Interviewer: The target is a bacterial protein containing a methyltransferase domain: MSKDDSRRWNARYRDQFYDVEPLPRPILESALPYLKPDGLALDLAMGLGVNARWLVERGFRVLGVDVSSEAIIYAKKRCPQLMAVLADLDDLFLPSRSFSTILNFYFLKRDLILDFTRMIQPGGIAIVETLTIDMLTLNPEVPAEFLLQKGELPGLFKNWKILLYQEGWRPANHGGQKSVASLIAQFPN

The starting minibinder is: MLEEIKITKSGDGKESDLKILAPIIKHAAKKLLDFLKKEGGDEDAKVDVKIEIKDKKITVSAKVKSKDPKKQDKILKDFKKALDKLFPELKKK

Computed backbone of the complex, before any changes:
Amino acid sequence: MSKDDSRRWNARYRDQFYDVEPLPRPILESALPYLKPDGLALDLAMGLGVNARWLVERGFRVLGVDVSSEAIIYAKKRCPQLMAVLADLDDLFLPSRSFSTILNFYFLKRDLILDFTRMIQPGGIAIVETLTIDMLTLNPEVPAEFLLQKGELPGLFKNWKILLYQEGWRPANHGGQKSVASLIAQFPN
Amino acid sequence: MLEEIKITKSGDGKESDLKILAPIIKHAAKKLLDFLKKEGGDEDAKVDVKIEIKDKKITVSAKVKSKDPKKQDKILKDFKKALDKLFPELKKK
């Protein structure tokens, strides 16, 4: 996948969130009992910052990353405590053992997910949710590399304890359906 | 002619968070300088970025050396303007 193709798909994906105020992902509630409030959370491709804001409102410190300056401006206006960096995730440096929580919603970069093991603190939590290959039955033009294969997500977390994993069709926020895999994993102490 | 800009801003976050943020900023700022020299038609310009954290302050030091002093000044001016957008945590106090 070229960087230009990834940017066009990611920009189109995020336009859905600009036109409608999105809701925080329900999986965050399921993860809350496992989260470490004294650490730093990372929100990768945070978009308008809805998930990051949900955590900040509950006392978590969050660093958000996004490629869109407009999204960051929007997120910071609504959540001034949110720390944010404008960056392309293809070119971003993230330091080792720095984050107690990593959020990765509706953005798929497999080598980045595999690198969570380096970035996460011991006992830290990763929360991932994104589209699966079954979406091609509704949107055949989406490049397949942006979609998880069926059952792939847990395999990206081989050395982690899987706390929750769900995969299947769910209602979409704007009506219709989407095929989604969702996961909460904990890195060993 | 200006070859270096130092931009010092107070961090509002915990110092341990700023230490995590600093290498992220350094990498992104270097990419920004590389982009700006290319957009300015001065791909051969030498650029460097250093980050220092002291007393909850982050100092971003950017150096640009070019054969064309006007392009050098423009790169540094544009970098200063863009830095606030890229790293809102570096707001002036």

Designer: All structures and outcomes here are computed predictions, and no binding has been measured.

Interviewer: How does the binder mutant K14R/D17A/P23D fare?

Designer: It scores far below the start, which remains the template, meaning the best design so far. Originally, the binder's loop residue Lys14 lies against the like-charged target Arg61. In the binder's first helix, Asp17 forms a salt bridge with that arginine, and Pro23 rests on target Phe93 and Pro95. The mutant cannot be placed reliably. Removing the bridge and putting a charge beside nonpolar rings are both plausible causes.

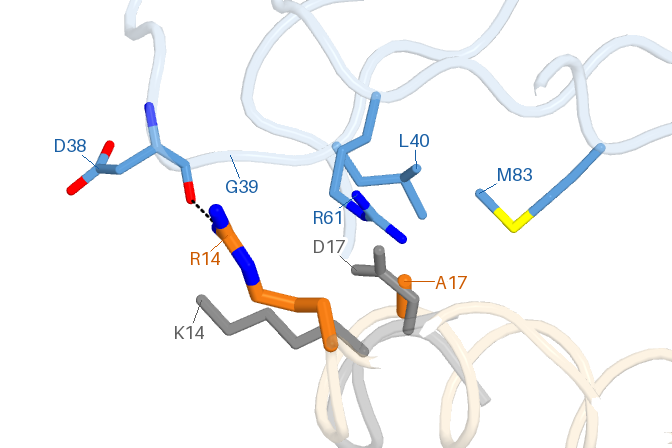
D17A and K14R near target Leu40, Arg61 and Met83, with old side chains gray, new ones orange and target residues blue. Throughout, dashed lines are the polar contacts of just the one model drawn; the text counts only contacts that most of the models share.

Interviewer: What about I20L/I24Y/K31E, all in the first helix?

Designer: That ranks far lower, and its position on the target is uncertain. In the template, binder Ile20 sits against target Leu40, Ser98 and Phe99, and binder Ile24 against target Val85, Leu94 and Pro95. New shapes may fit these mostly hydrophobic patches poorly, while K31E replaces a salt bridge to target Asp91 with possible repulsion.

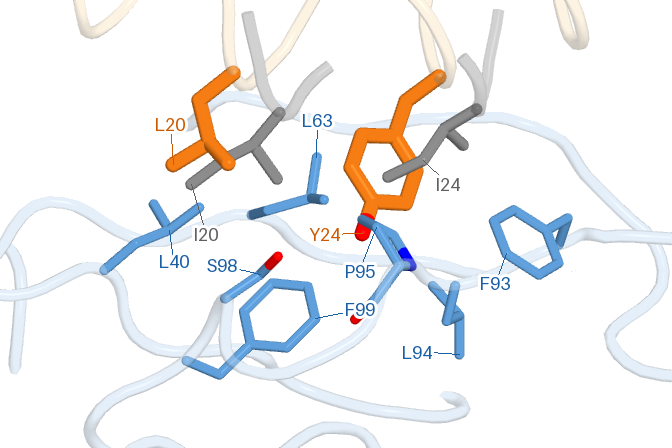
I24Y and I20L among target Leu40, Leu94, Pro95 and Phe99.

Interviewer: And L86F, in the second helix?

Designer: It scores about level with the template and is not kept. Either side chain touches the target's own Leu86, and the hydrogen bond between their backbones persists. That bond needs no particular side chain, which may explain the tolerance.

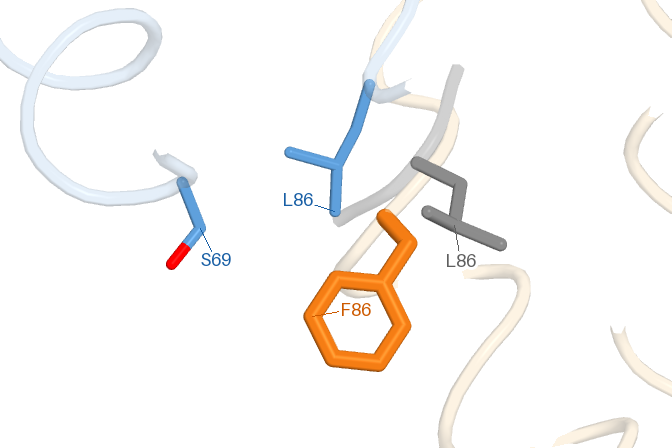
L86F beside target Ser69 and Leu86.

Interviewer: What does D17E do?

Designer: It is expected to hurt. Glutamate keeps the salt bridge with target Arg61 but loses aspartate's contacts with target Leu40 and Met83. The extra methylene group seems to spoil a close fit despite the unchanged charge, so the binder keeps Asp17.

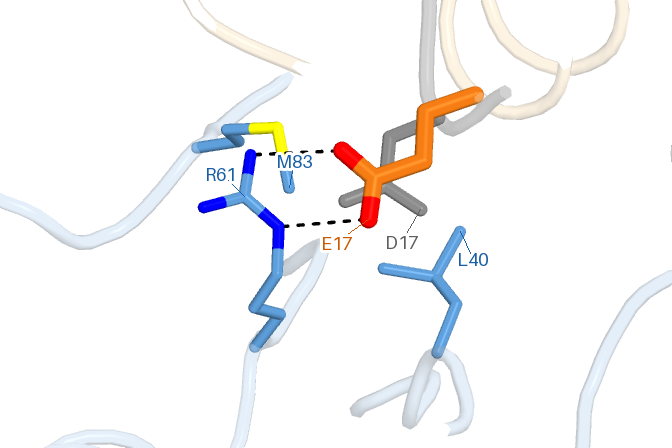
D17E with target Leu40, Arg61 and Met83.

Interviewer: How about E89G, in the loop after the second helix?

Designer: The ranking hardly moves, and the template stays. Binder Glu89 makes a salt bridge with target Lys76, touches target Met83 and hydrogen-bonds to the backbone of target Ala84. Glycine trades these for a backbone hydrogen bond to Lys76, and binder Leu86 and Pro88 lose some packing. The contacts do not make clear why this costs so little.

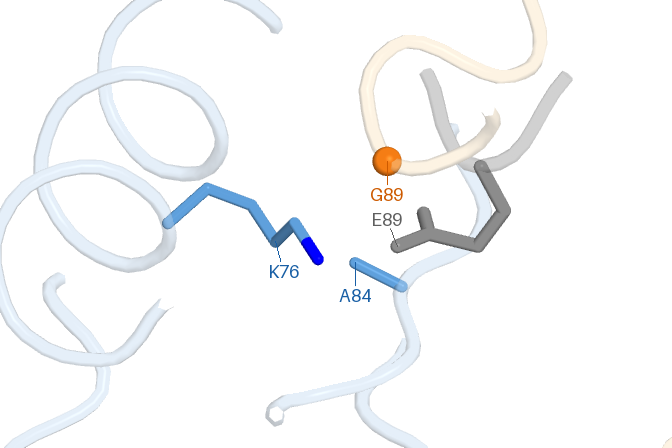
E89G near target Lys76 and Ala84, with the old binder laid onto the new pose.

Interviewer: Where does L21K/I24M/L86F land?

Designer: Far below the template, with no dependable placement. L86F was neutral alone, so suspicion falls on the first-helix swaps. Binder Leu21 normally meets target Leu63, where lysine could bury a charge, and flexible methionine may fill the space of binder Ile24 less well.

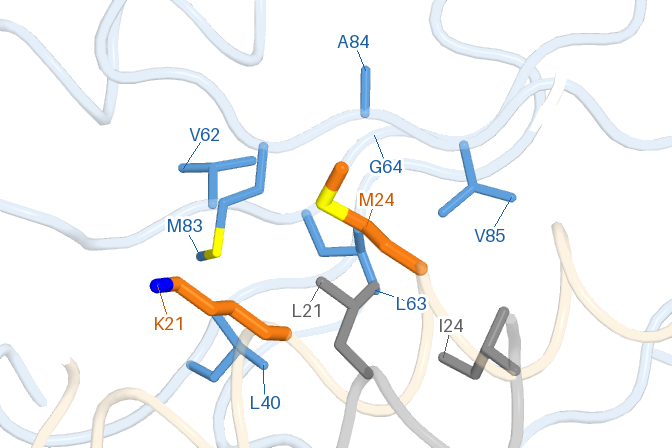
I24M and L21K near target Leu40, Leu63 and Val85, with the mutant laid onto the earlier design's pose.

Interviewer: What happens with P23A?

Designer: It ranks higher and becomes the template. Alanine still touches target Pro95 but no longer Phe93. Binder Lys31 gains a hydrogen bond to the backbone of target Asp91 as binder His27 loses one, and binder Leu21 and Ile24 lose touch with target Leu63 and Val85, respectively. These contacts do not explain the gain. Alanine may simply suit the helix better, since proline lacks the amide hydrogen used in helical bonding.

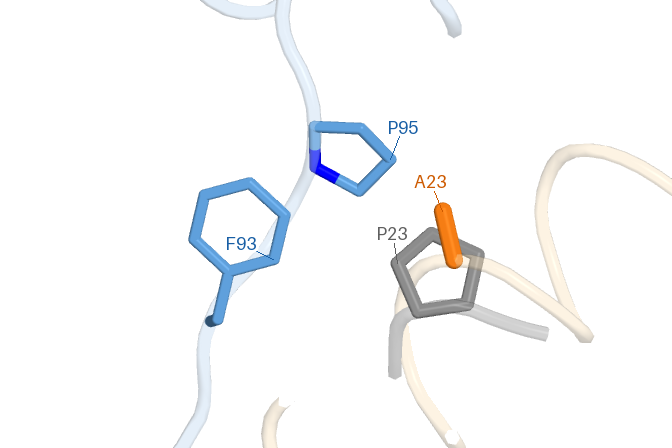
P23A beside target Phe93 and Pro95.

Interviewer: And H27Y, one turn along that helix?

Designer: It makes no real difference and is not carried forward. Histidine touches only target Phe93, whereas tyrosine also reaches target Leu92 and Asp91, hydrogen-bonding to the latter. Changes elsewhere may offset each other: binder Lys31 regains its salt bridge, for example, while binder Ala23 and Phe87 lose their contacts with target Pro95 and Val85.

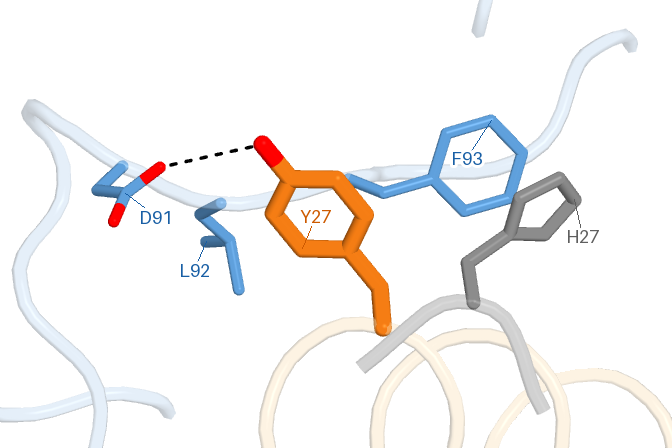
H27Y with target Asp91, Leu92 and Phe93.

Interviewer: How does I20M compare?

Designer: It is expected to hurt badly, leaving no trustworthy picture of the complex. Methionine is hydrophobic too, so the patch formed by target Leu40, Ser98 and Phe99 appears to need isoleucine's compact, branched shape.

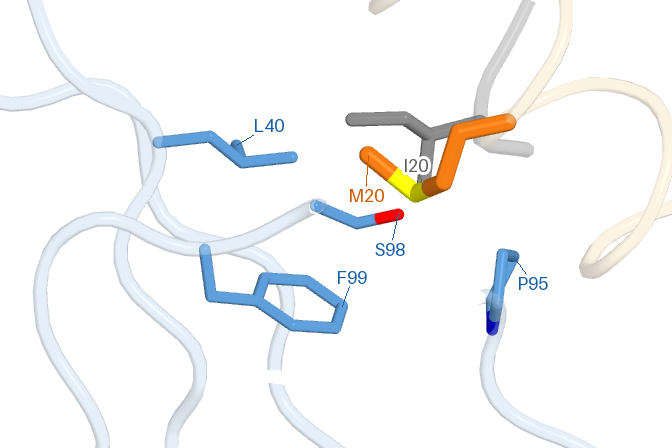
I20M among target Leu40, Pro95, Ser98 and Phe99.

Interviewer: What about E89K?

Designer: This mutant scores below the template. The salt bridge to target Lys76 and the hydrogen bond to target Ala84 disappear, and the new lysine only grazes Lys76. Since glycine was tolerated earlier, the likely trouble is bringing like charges together, more than losing the acid.

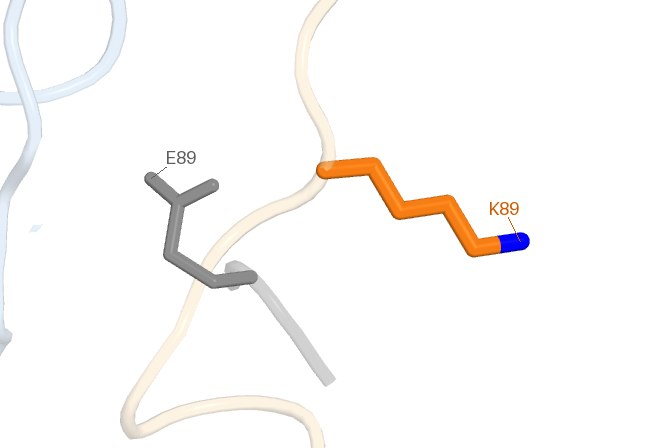
E89K, with the old binder laid onto the new pose.

Interviewer: What comes of K14I/I20L/H27K/K31R?

Designer: It ranks much lower and has no reliable docked position. The swaps alter the binder residues facing target Arg61, the Phe99 patch, Phe93 and Asp91. Given the methionine result, losing binder Ile20 is a reasonable suspect, though nothing isolates it here.

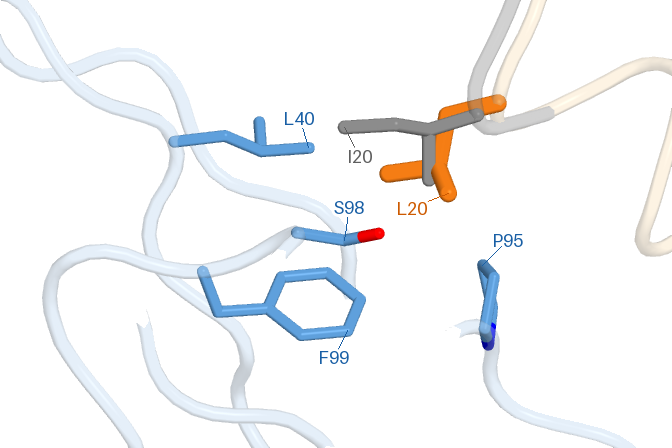
I20L near target Leu40, Pro95, Ser98 and Phe99.

Interviewer: And K14Q/H27V/L86M?

Designer: That scores above the template, and all three swaps are carried forward. Binder Gln14 stays against target Arg61, replacing a like-charge pairing with a hydrogen bond. Binder Val27 keeps the contact with target Phe93, and binder Met86 keeps the backbone bond to target Leu86. Relief of repulsion is an appealing explanation, but the credit belongs to the set.

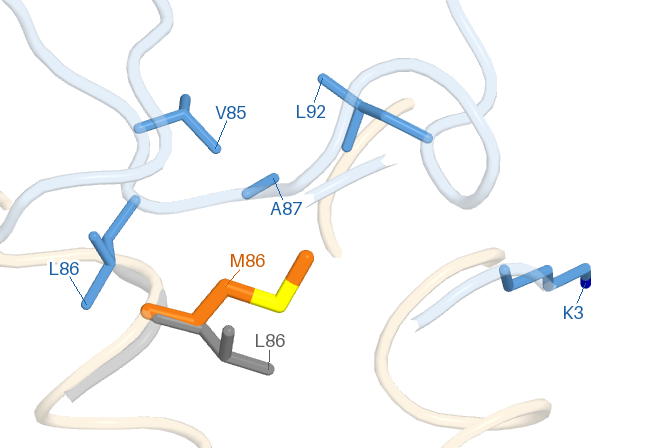
L86M near target Val85, Leu86, Ala87 and Leu92.

Interviewer: How does Q14L/K85I/F87L/E89G do?

Designer: It falls far below the template. Binder Leu14 loses the hydrogen bond to target Arg61. Binder Lys85, in the second helix, and Phe87, in the following loop, lean on target Leu86 and Val85, which their replacements only skim. Binder Gly89 again gives up the salt bridge for a backbone bond, while binder Pro88 gains contact with target Ile72. Losses that are bearable singly may add up.

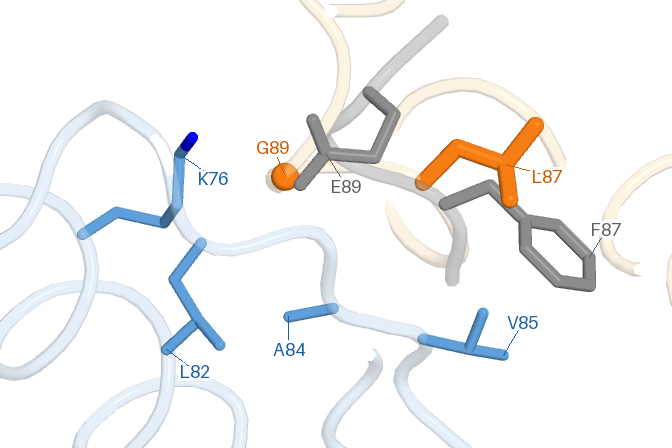
E89G and F87L near target Lys76, Ala84 and Val85, with the old binder laid onto the new pose.

Interviewer: What is the prediction for A23F?

Designer: It is expected to hurt greatly. The ring reaches target Phe93 as well as Pro95, but binder Val27 loses Phe93, and binder Glu89 loses target Met83 and Ala84. A bulky residue here probably crowds out its helical neighbour and disturbs how the binder sits.

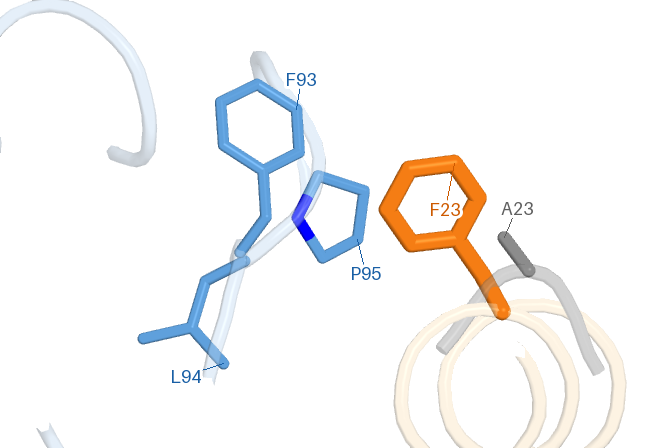
A23F with target Phe93, Leu94 and Pro95.

Interviewer: What about L2E/G13H/I53V/K85I?

Designer: It ranks higher and becomes the template. In a binder loop, His13 now rests against target Met83, where glycine had no lasting contact. Binder Ile85 only brushes target Leu86, a weaker contact than lysine made, and binder positions 2 and 53, in the first and second strands, make no steady contact before or after. The histidine may contribute, but so could effects on the binder's own fold.

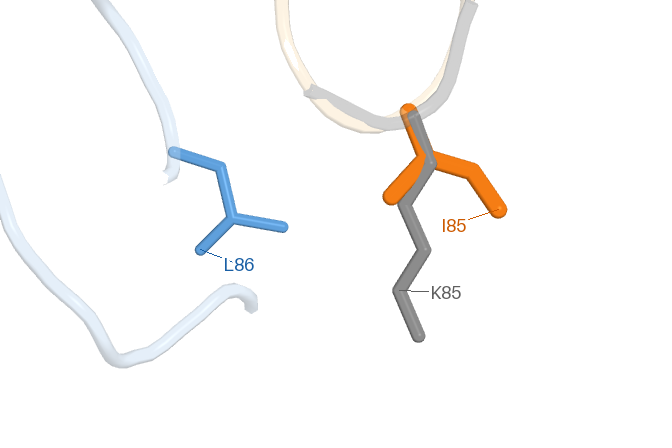
K85I beside target Leu86.

Interviewer: And H13G/Q14L/G40D/E89V?

Designer: This one scores far below the template. Binder Gly13 loses target Met83, and binder Leu14 loses the hydrogen bond to target Arg61. Binder Val89 still touches Met83 but loses the polar links to target Lys76 and Ala84, while binder Ile24 slips off target Leu94. Binder position 40, in the first helix, has no steady contact either way. The combined loss of polar bonds and packing probably explains the drop.

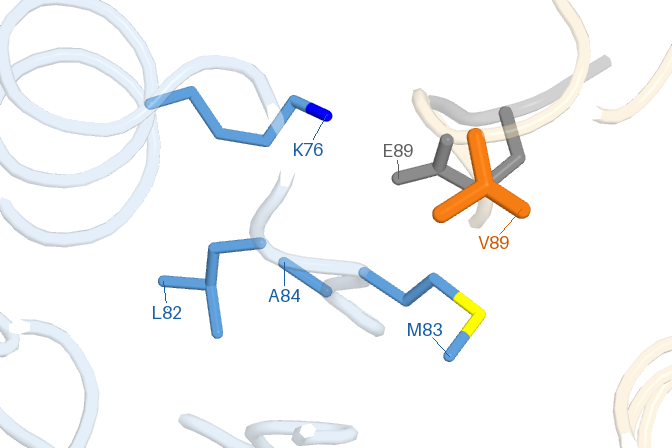
E89V among target Lys76, Leu82, Met83 and Ala84.

Interviewer: How does I24L/V27I/F87R/E89K compare?

Designer: It ranks far lower, and the binder shifts. Its Leu24 trades target Leu92 and Pro95 for Leu63 and Val85, and its Ile27 moves from target Phe93 to Leu92. Binder Arg87 leaves target Val85 for a backbone hydrogen bond to Lys76, binder Lys89 moves to target Pro80 and Gln81, and the backbone bond to target Leu86 breaks. Added positive charge near Lys76 may drive the shift, though the helix swaps could too.

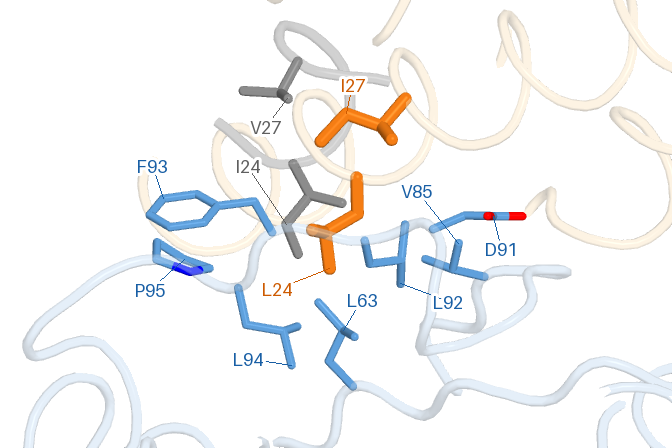
I24L and V27I near target Leu63, Val85, Leu92, Phe93 and Leu94.

Interviewer: Which design comes out best overall?

Designer: The one carrying L2E/G13H/K14Q/P23A/H27V/I53V/K85I/L86M, which ranks far higher than the start: MEEEIKITKSGDHQESDLKILAAIIKVAAKKLLDFLKKEGGDEDAKVDVKIEVKDKKITVSAKVKSKDPKKQDKILKDFKKALDIMFPELKKK

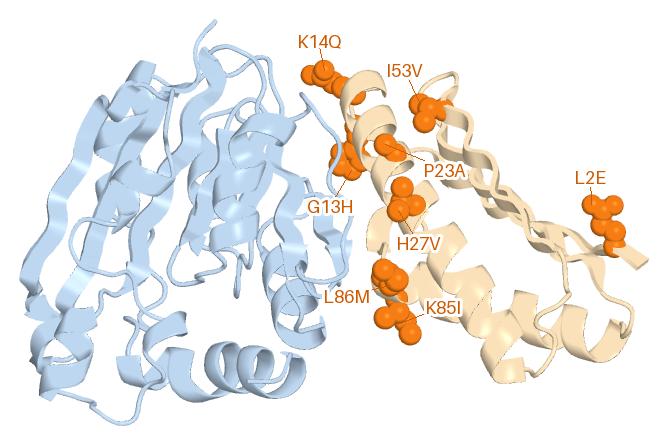
The whole final complex, with the target pale blue, the binder pale orange and side chains that differ from the start as orange spheres.

Interviewer: So what does this target want from a binder?

Designer: The predictions favor a helix with closely fitted hydrophobic side chains: binder Ile20 against target Leu40 and Phe99, binder Ile24 against target Leu92, Leu94 and Pro95, and a small alanine at binder position 23 over target Pro95. Binder position 27, facing target Phe93, is more accommodating, with valine in the best design.

Around that core, they favor a short acid, binder Asp17, at target Arg61. A neutral hydrogen-bonding Gln14 and a His13 against target Met83 also belong to the best binder, though each arrives with other swaps. Further along, the binder's backbone at position 86 bonds to target Leu86 with several hydrophobic side chains tolerated, binder Phe87 covers target Val85, and binder Glu89 pairs with target Lys76, although glycine can stand in on the starting design.

They disfavor methionine at binder position 20, a longer acid at 17, bulk at 23 and positive charge at 89. Every mutant replacing binder Ile20 or Ile24 ranks far lower, although Ile24 never changes alone. On this surface, shape appears to matter as much as chemical class.